This site poses a mixed chemical problem: an exposed β-strand needs backbone hydrogen-bond partners, aromatic side chains beside it need nonpolar cover, and a neighboring helix adds positively charged arginines. The target was a PEGA domain-containing protein from Halomonas aquamarina, possibly a single domain of it.

Target: MSMSTKHFLFYDADGRITAQFSAPSARYARRQGQRYALASGHESAATHYVDVATRQVRAKRTLDIDQHVEGMTITLDGIPAGVTVATNGQQAVTDGTPLVVTYDLPGTYEIRLSGHIEYLDRVEEVTVDDA

Starting 76-residue minibinder: RARDQGRLLAAAARLIEREFGSDRVRYRPESPDRVRMTVTLPGGRREDFVIKFPTQEVSEAFLAFLRNAGIPALRQ

Folding the sequences together gives this model.
């Protein structure tokens, strides 16, 4: 019984990984007609993407966010455009300018940042209070 | 969309089935986002293909598309 296995990533036109695929040889990936890249087997859509110009698998980077809290308002700077932000039941997509969130009640909230091809998802925790 | 991703991956699985014959291919869900496809080769030897989906929703769409298109049923 053969234990030989090769690993591939299918990806879309923007480089987002759409599936991980393991098969006995590369010909099965080629016959699918989808974009694919050779992989080591540990990569996932959550942690990696494909650089479409070079067809190379790349690790996602960590967002570098500057956070400022003043009263009931938090400002997050350094978020690239195209990140989905979810907090307190609301959702928006960033445009590359500082993200400003004002909460209506004191408390601790999560700000979830997700969906960018090149950056890891991230959860920020913020505590706001009446000032 | 999960439906579109599931459809494309199901079409890919059908190309493998076409090579070997659908009576030689079995699918087994291993987890909410992972499906194993086992092919029995001439001579009785078995080869495994594994598809890991980005979400459970895509995996469910993949399996639903295979069932609706008349592809071989899931097996334990």
């Amino acid at each position: 019984m053969s234990m030989s296995t090769k690993h591939f990533l299918f990806y879309d036109a923007d480089g987002r990984i759409t599936a991980q695929f393991s098969a006995p040889s590369a010909r099965y990936a080629r016959r699918q007609g989808q974009r694919y890249a050779l992989a080591s087997g540990h990569e996932s859509a959550a942690t990696h993407y494909v650089d479409v110009a070079t067809r190379q698998v790349r690790a996602k980077r960590t967002l570098d966010i500057d956070q400022h809290v003043e009263g009931m308002t938090i400002t997050l700077d350094g978020i690239p455009a195209g990140v989905t932000v979810a907090t307190n039941g609301q959702q928006a997509v960033t445009d590359g300018t500082p993200l400003v969130v004002t909460y209506d009640l004191p408390g601790t909230y999560e700000i979830r940042l997700s969906g960018h091809i090149e950056y890891l998802d991230r959860v920020e925790e913020v505590t706001v209070d009446d000032a | 969309r999960a439906r579109d991703q599931g459809r494309l991956l199901a079409a890919a699985a059908r190309l493998i089935e076409r090579e070997f014959g659908s009576d030689r291919v079995r699918y087994r869900p291993e987890s909410p986002d992972r499906v194993r496809m086992t092919v029995t080769l001439p001579g009785g030897r078995r080869e495994d293909f594994v598809i890991k989906f980005p979400t459970q929703e895509v995996s469910e769409a993949f399996l639903a598309f295979l069932r609706n298109a008349g592809i071989p049923a899931l097996r334990q």

All structures here were computed, and the binding outcomes were predicted from them rather than measured.

Initially, the binder's third strand paired with the target's strand at Q20 and S22, while its first helix reached from target F10 across to R31. Each variant was built on the best design so far, called the template.

## Variant 1: L8F/E19D

In the binder's first helix, L8 grazed target Q34 and E19 formed salt bridges with target R27 and R31. Predicted binding was reduced, and the template stayed. No reliable pose emerged, though the shorter aspartate may have struggled to reach the arginines.

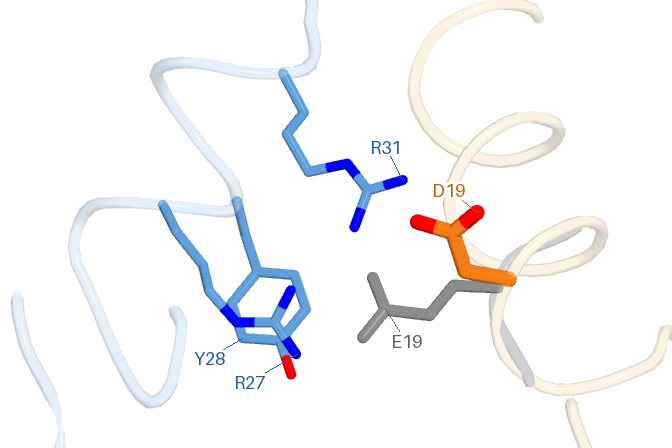
E19D overlaid on the earlier pose, with the old side chain gray, the new one orange, and target R27, Y28 and R31 blue. These views use one predicted model apiece and draw its polar contacts as dashes; the discussion ignores those that don't recur across predictions.

## Variant 2: A2V/F49L

Helical A2 had no steady partner, while strand residue F49 lay against target F21, A23, P24 and Y28. The variant came out ahead in the prediction and became the template. L49 kept all those contacts except P24, and binder E47 gained packing and a hydrogen bond with target Y28. Leucine may have let the strand settle better, although V2, still without a partner, could have contributed.

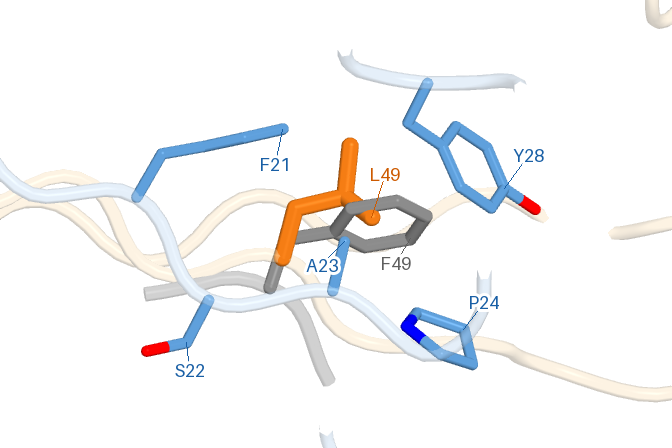
F49L beside target F21, A23, P24 and Y28.

## Variant 3: D4G/L49F

Helical D4 made no lasting target contact, and L49 touched target F21, A23 and Y28. A large predicted loss followed, with no dependable pose. That fit a preference for leucine at 49, but glycine could also have destabilized the helix.

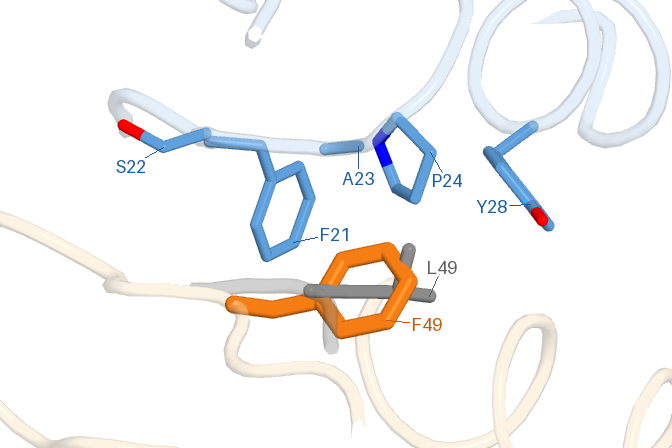
L49F near target F21, A23 and Y28.

## Variant 4: E47V/K52R

On the binder's pairing strand, E47 touched target P24 and hydrogen-bonded to Y28, while K52 packed and paired with target Q20. The modelled interaction got much weaker, and the pose was uncertain. Valine's inability to form the side-chain hydrogen bond was one plausible cause.

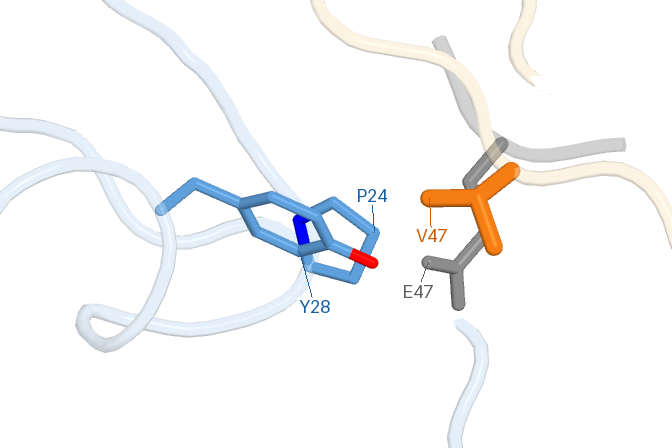
E47V beside target P24 and Y28.

## Variant 5: E47A/L49G

Together, E47 and L49 covered target F21, A23, P24 and Y28. Trimming both sharply reduced predicted binding and left no convincing complex. The smaller residues probably left that patch uncovered, and glycine may have loosened the strand.

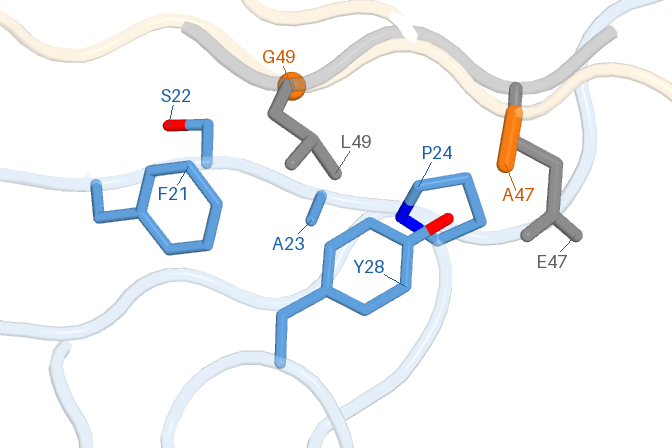
E47A/L49G facing target F21, A23, P24 and Y28.

## Variant 6: L9V/F53K

Helical L9 rested on target F10, and strand residue F53 on target A19. This pair came out far behind in the prediction. The binder could not be placed reliably, but shortening one hydrophobe and charging the other likely suited this nonpolar patch poorly.

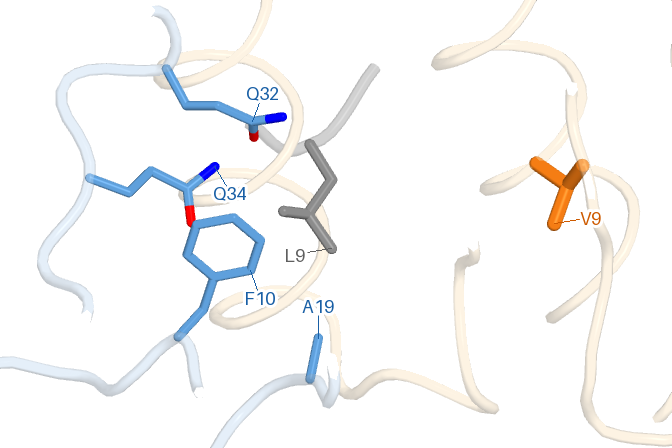
L9V overlaid on the earlier pose, near target F10 and A19.

## Variant 7: L15F/K52Y

Helical L15 only brushed target R31, whereas K52 lay along target Q20. The two aromatic swaps brought a large predicted loss. Without a trustworthy pose, the contacts offered no explanation.

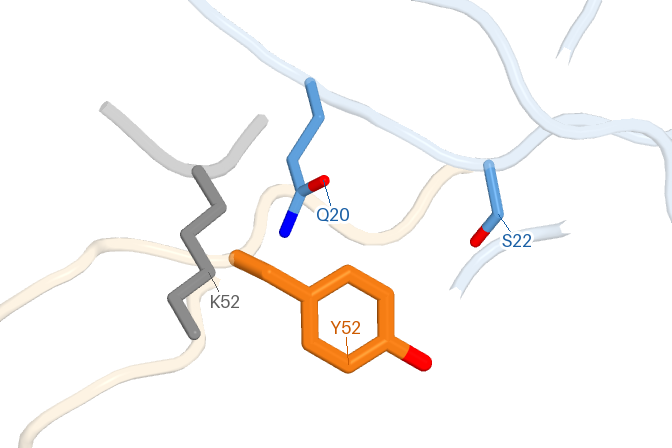
K52Y beside target Q20 and S22.

## Variant 8: E47L/I51V

E47 contacted target P24 and Y28, and I51, farther along the strand, touched target F21. Predicted binding was greatly reduced, with no settled pose. Leucine could not reproduce glutamate's hydrogen bond, and valine may have covered less of F21, so either could have been responsible.

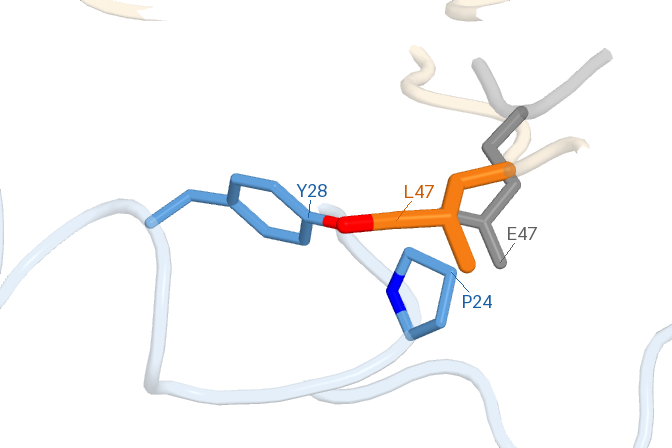
E47L next to target P24 and Y28.

## Variant 9: V50P/L74R

V50 shared a backbone hydrogen bond with target S22, while loop residue L74 had no regular partner. The modelled interaction became far weaker, and placement was unreliable. Proline lacks a backbone NH and fits poorly within strands, so disrupted pairing seemed likely.

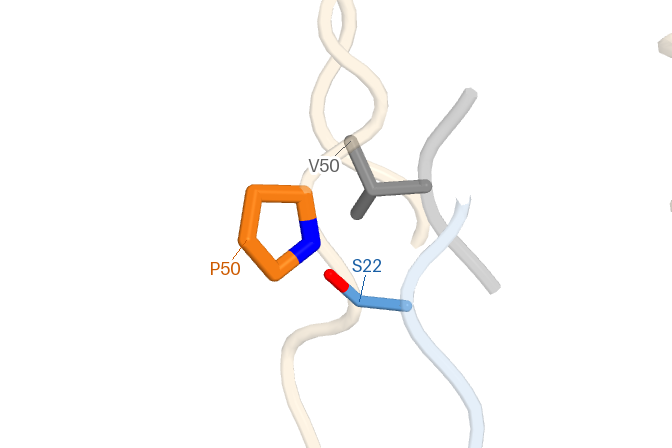
V50P opposite target S22.

## Variant 10: E19L/V50I

In this template, E19 formed a salt bridge with target R31, and V50 paired with target S22. The result was another large predicted loss without a credible pose. Since isoleucine usually suits strands, the missing negative charge was the likelier cause.

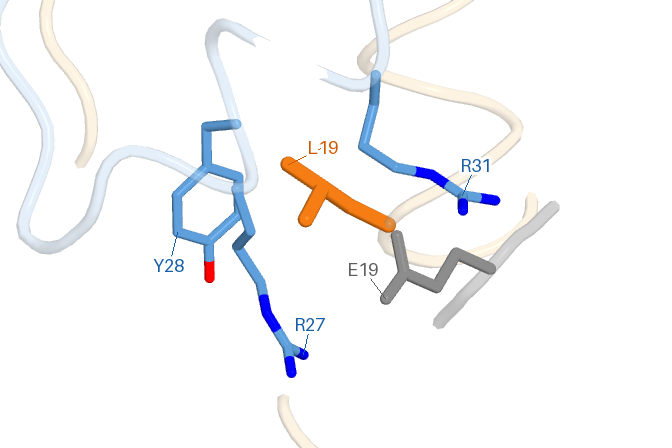
E19L overlaid on the earlier pose, near target R27, Y28 and R31.

## Variant 11: L9F/A12L

On the binder helix, L9 touched target F10 and A12 touched target Q32. Enlarging both improved predicted binding, giving a new template. The pose shifted: L12 reached target F21 and binder L8 met target T18, while F9 had no steady contact. Leucine may have filled space that alanine left open, but binder E47 and L49 lost packing on target Y28, so the contacts explained the gain only partly.

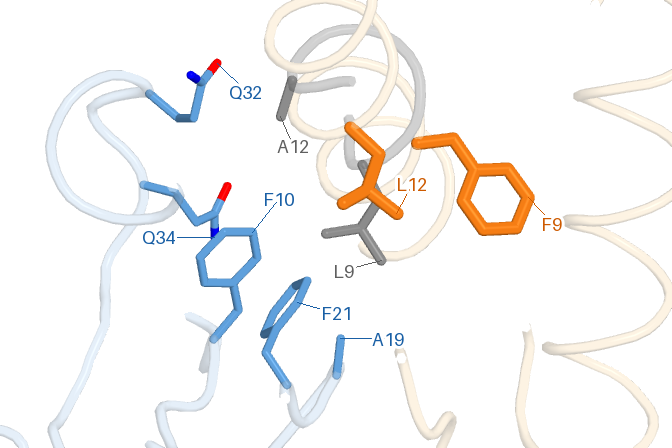
L9F/A12L with target F10, F21 and Q32.

## Variant 12: L8K/P54V

L8 now lay against target F10, T18 and A19, and P54, just past the strand, against target T18 and A45. The swaps gave a predicted gain and were carried forward. The binder shifted again, with F9 taking over L8's patch and L12 leaving target F21. V54 retained target T18, while K8 sat near the like-charged target R35. Seating the phenylalanine may have outweighed that repulsion.

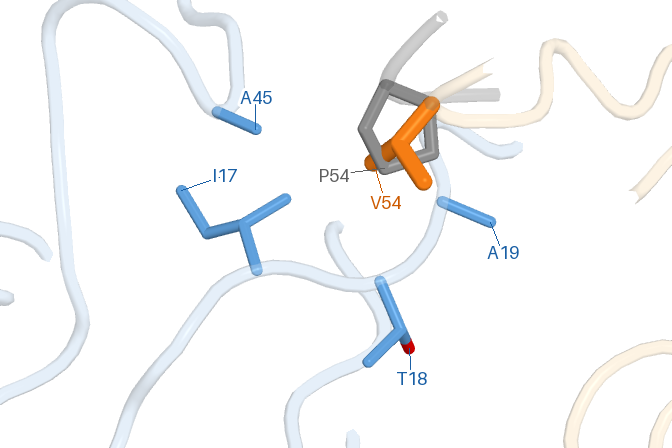
P54V near target T18 and A45.

## Variant 13: F9V/E19Y

F9 covered target F10, T18 and A19, and E19 paired with target R31. The variant fell far behind in the prediction. V9 merely grazed target Q34 and Y19 found no stable partner, suggesting costs in both nonpolar packing and charge pairing.

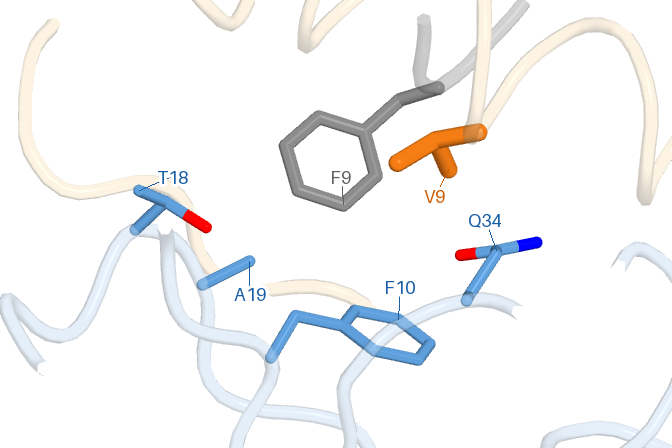
F9V among target F10, T18, A19 and Q34.

## Variant 14: K8L/L41F

K8 sat near target R35, and L41, on the binder's second strand, skimmed target Y28. Predicted binding was strongly reduced. L8 touched target F10 and F41 made only glancing contact, while binder L12 traded target F10 and R31 for F21. Removing a repulsion might have been expected to help, and the contacts did not clearly explain the loss.

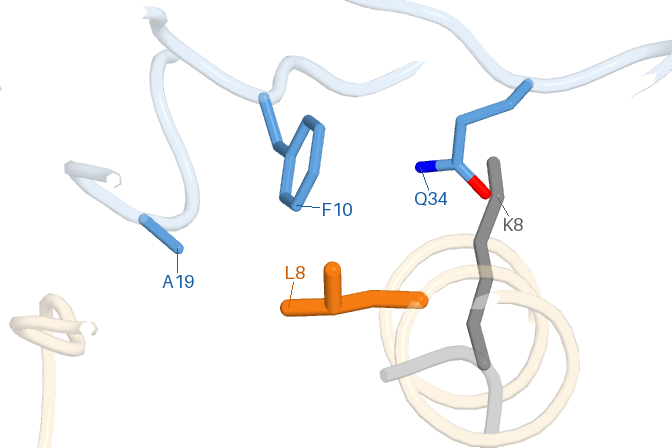
K8L near target F10, A19 and Q34, with the old binder overlaid on the new pose.

## Variant 15: I51Y/K52R

I51 rested on target F21, and K52 packed and paired with target Q20. The modelled interaction got stronger, and this became the template. Both new residues preserved those contacts, Y51 added a hydrogen bond to target Q32, and binder F9 gained contacts with target Q32 and Q34. Tyrosine plausibly suited this boundary between nonpolar and polar surface, although its effect was not separated from arginine's.

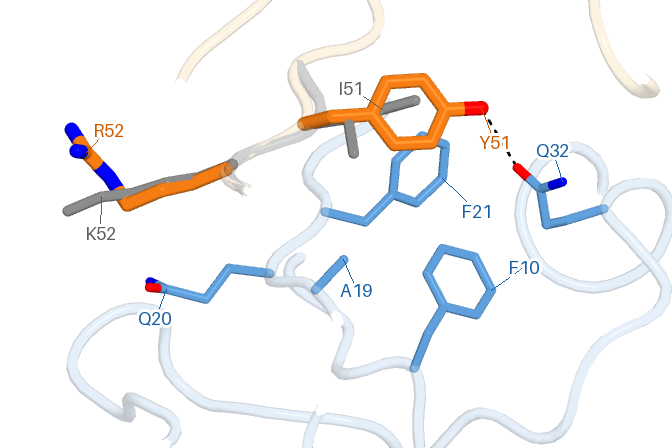
I51Y/K52R with target Q20, F21 and Q32.

## Variant 16: L12Y/V39M

L12 leaned on target R31 and Q32, while second-strand V39 hardly reached target Y28. The pair produced a predicted loss. Y12 touched target Q32 and G33, and M39 packed against Y28, but binder K8 and F9 lost backbone hydrogen bonds to Q32. The bulky tyrosine may have disturbed the helix's fit there.

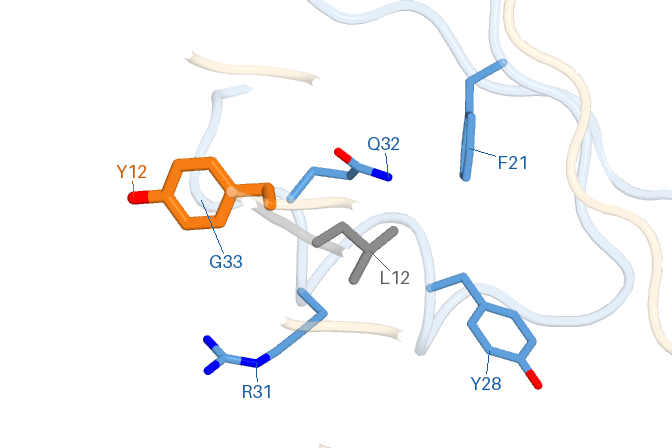
L12Y beside target R31, Q32 and G33.

## Variant 17: E19Q/F53I

E19 held the salt bridge to target R31, and F53 covered target A19. Predicted binding dropped steeply. Q19 and I53 only brushed those partners, and binder F9 lost target F10 and A19. Glutamine kept glutamate's size, which pointed to a role for charge, though losing the ring at 53 could have mattered as much.

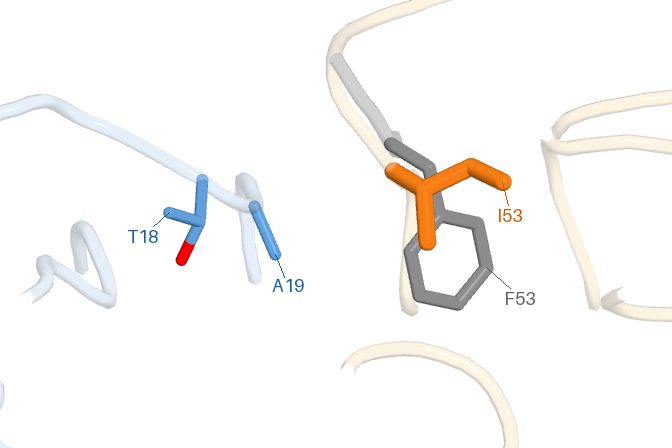
F53I next to target T18 and A19.

## Variant 18: F9E/V50P

F9 contacted target F10, A19, Q32 and Q34, while V50 paired with target S22. This variant came out far behind in the prediction and had no reliable pose. A carboxylate on a nonpolar patch and a proline in the pairing strand were both probable liabilities.

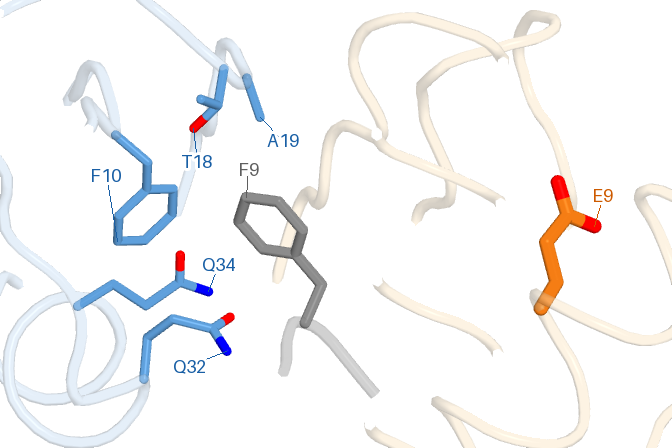
F9E overlaid on the earlier pose, among target F10, A19, Q32 and Q34.

## Variant 19: Q5Y/V54Y

Helical Q5 and loop residue V54 both touched target T18, with V54 also bonding to its backbone. The modelled interaction got much weaker. Y5 made only light contact, while Y54 spread over target I17 through Q20 and hydrogen-bonded to Q20 and A45. However, its backbone bond to T18 was gone, and binder F9 left target F10 and A19, which probably cost more than the new contacts supplied.

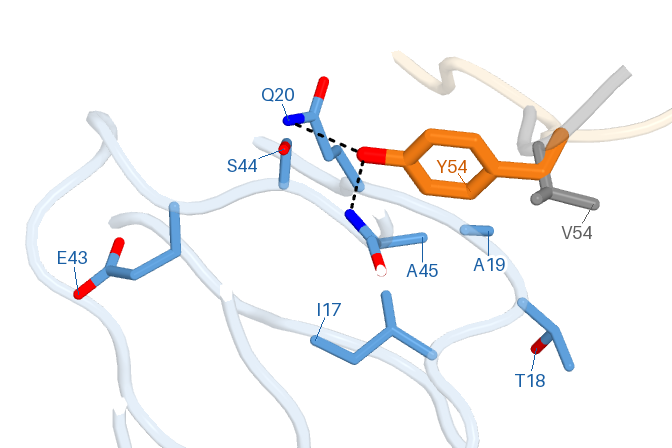
V54Y against target I17, T18, A19, Q20 and A45.

## The resulting design and the target's preferences

Variant 15 was the best overall, carrying A2V/L8K/L9F/A12L/F49L/I51Y/K52R/P54V. It showed a large predicted gain over the start and a confidently modelled interface.

Final sequence: RVRDQGRKFAALARLIEREFGSDRVRYRPESPDRVRMTVTLPGGRREDLVYRFVTQEVSEAFLAFLRNAGIPALRQ

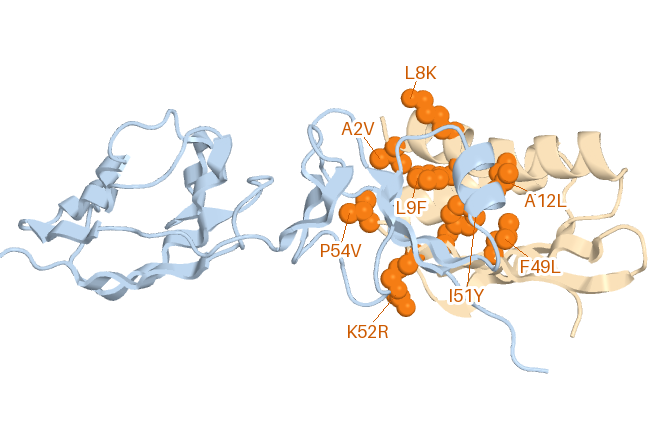
The final complex, with the target pale blue, the binder pale orange and side chains changed from the start as orange spheres.

Because swaps came in pairs, preferences at single positions remained inferences. The predictions favored a binder strand whose backbone at 50, 52 and 54 paired with target S22, Q20 and T18. Along it, they favored glutamate at 47 to hydrogen-bond with target Y28, leucine at 49 over target F21 and A23, tyrosine at 51 spanning target F21 and Q32, a long basic residue at 52, phenylalanine at 53 against target A19, and compact valine at 54. On the binder helix, they favored lysine at 8, phenylalanine at 9 against target F10 and A19, leucine at 12, and glutamate at 19 facing target R31.

The predictions argued against proline at 50, removing either glutamate, small or charged replacements at 9 and 53, and tyrosine at 12, 52 or 54, even where the extra bulk made new contacts.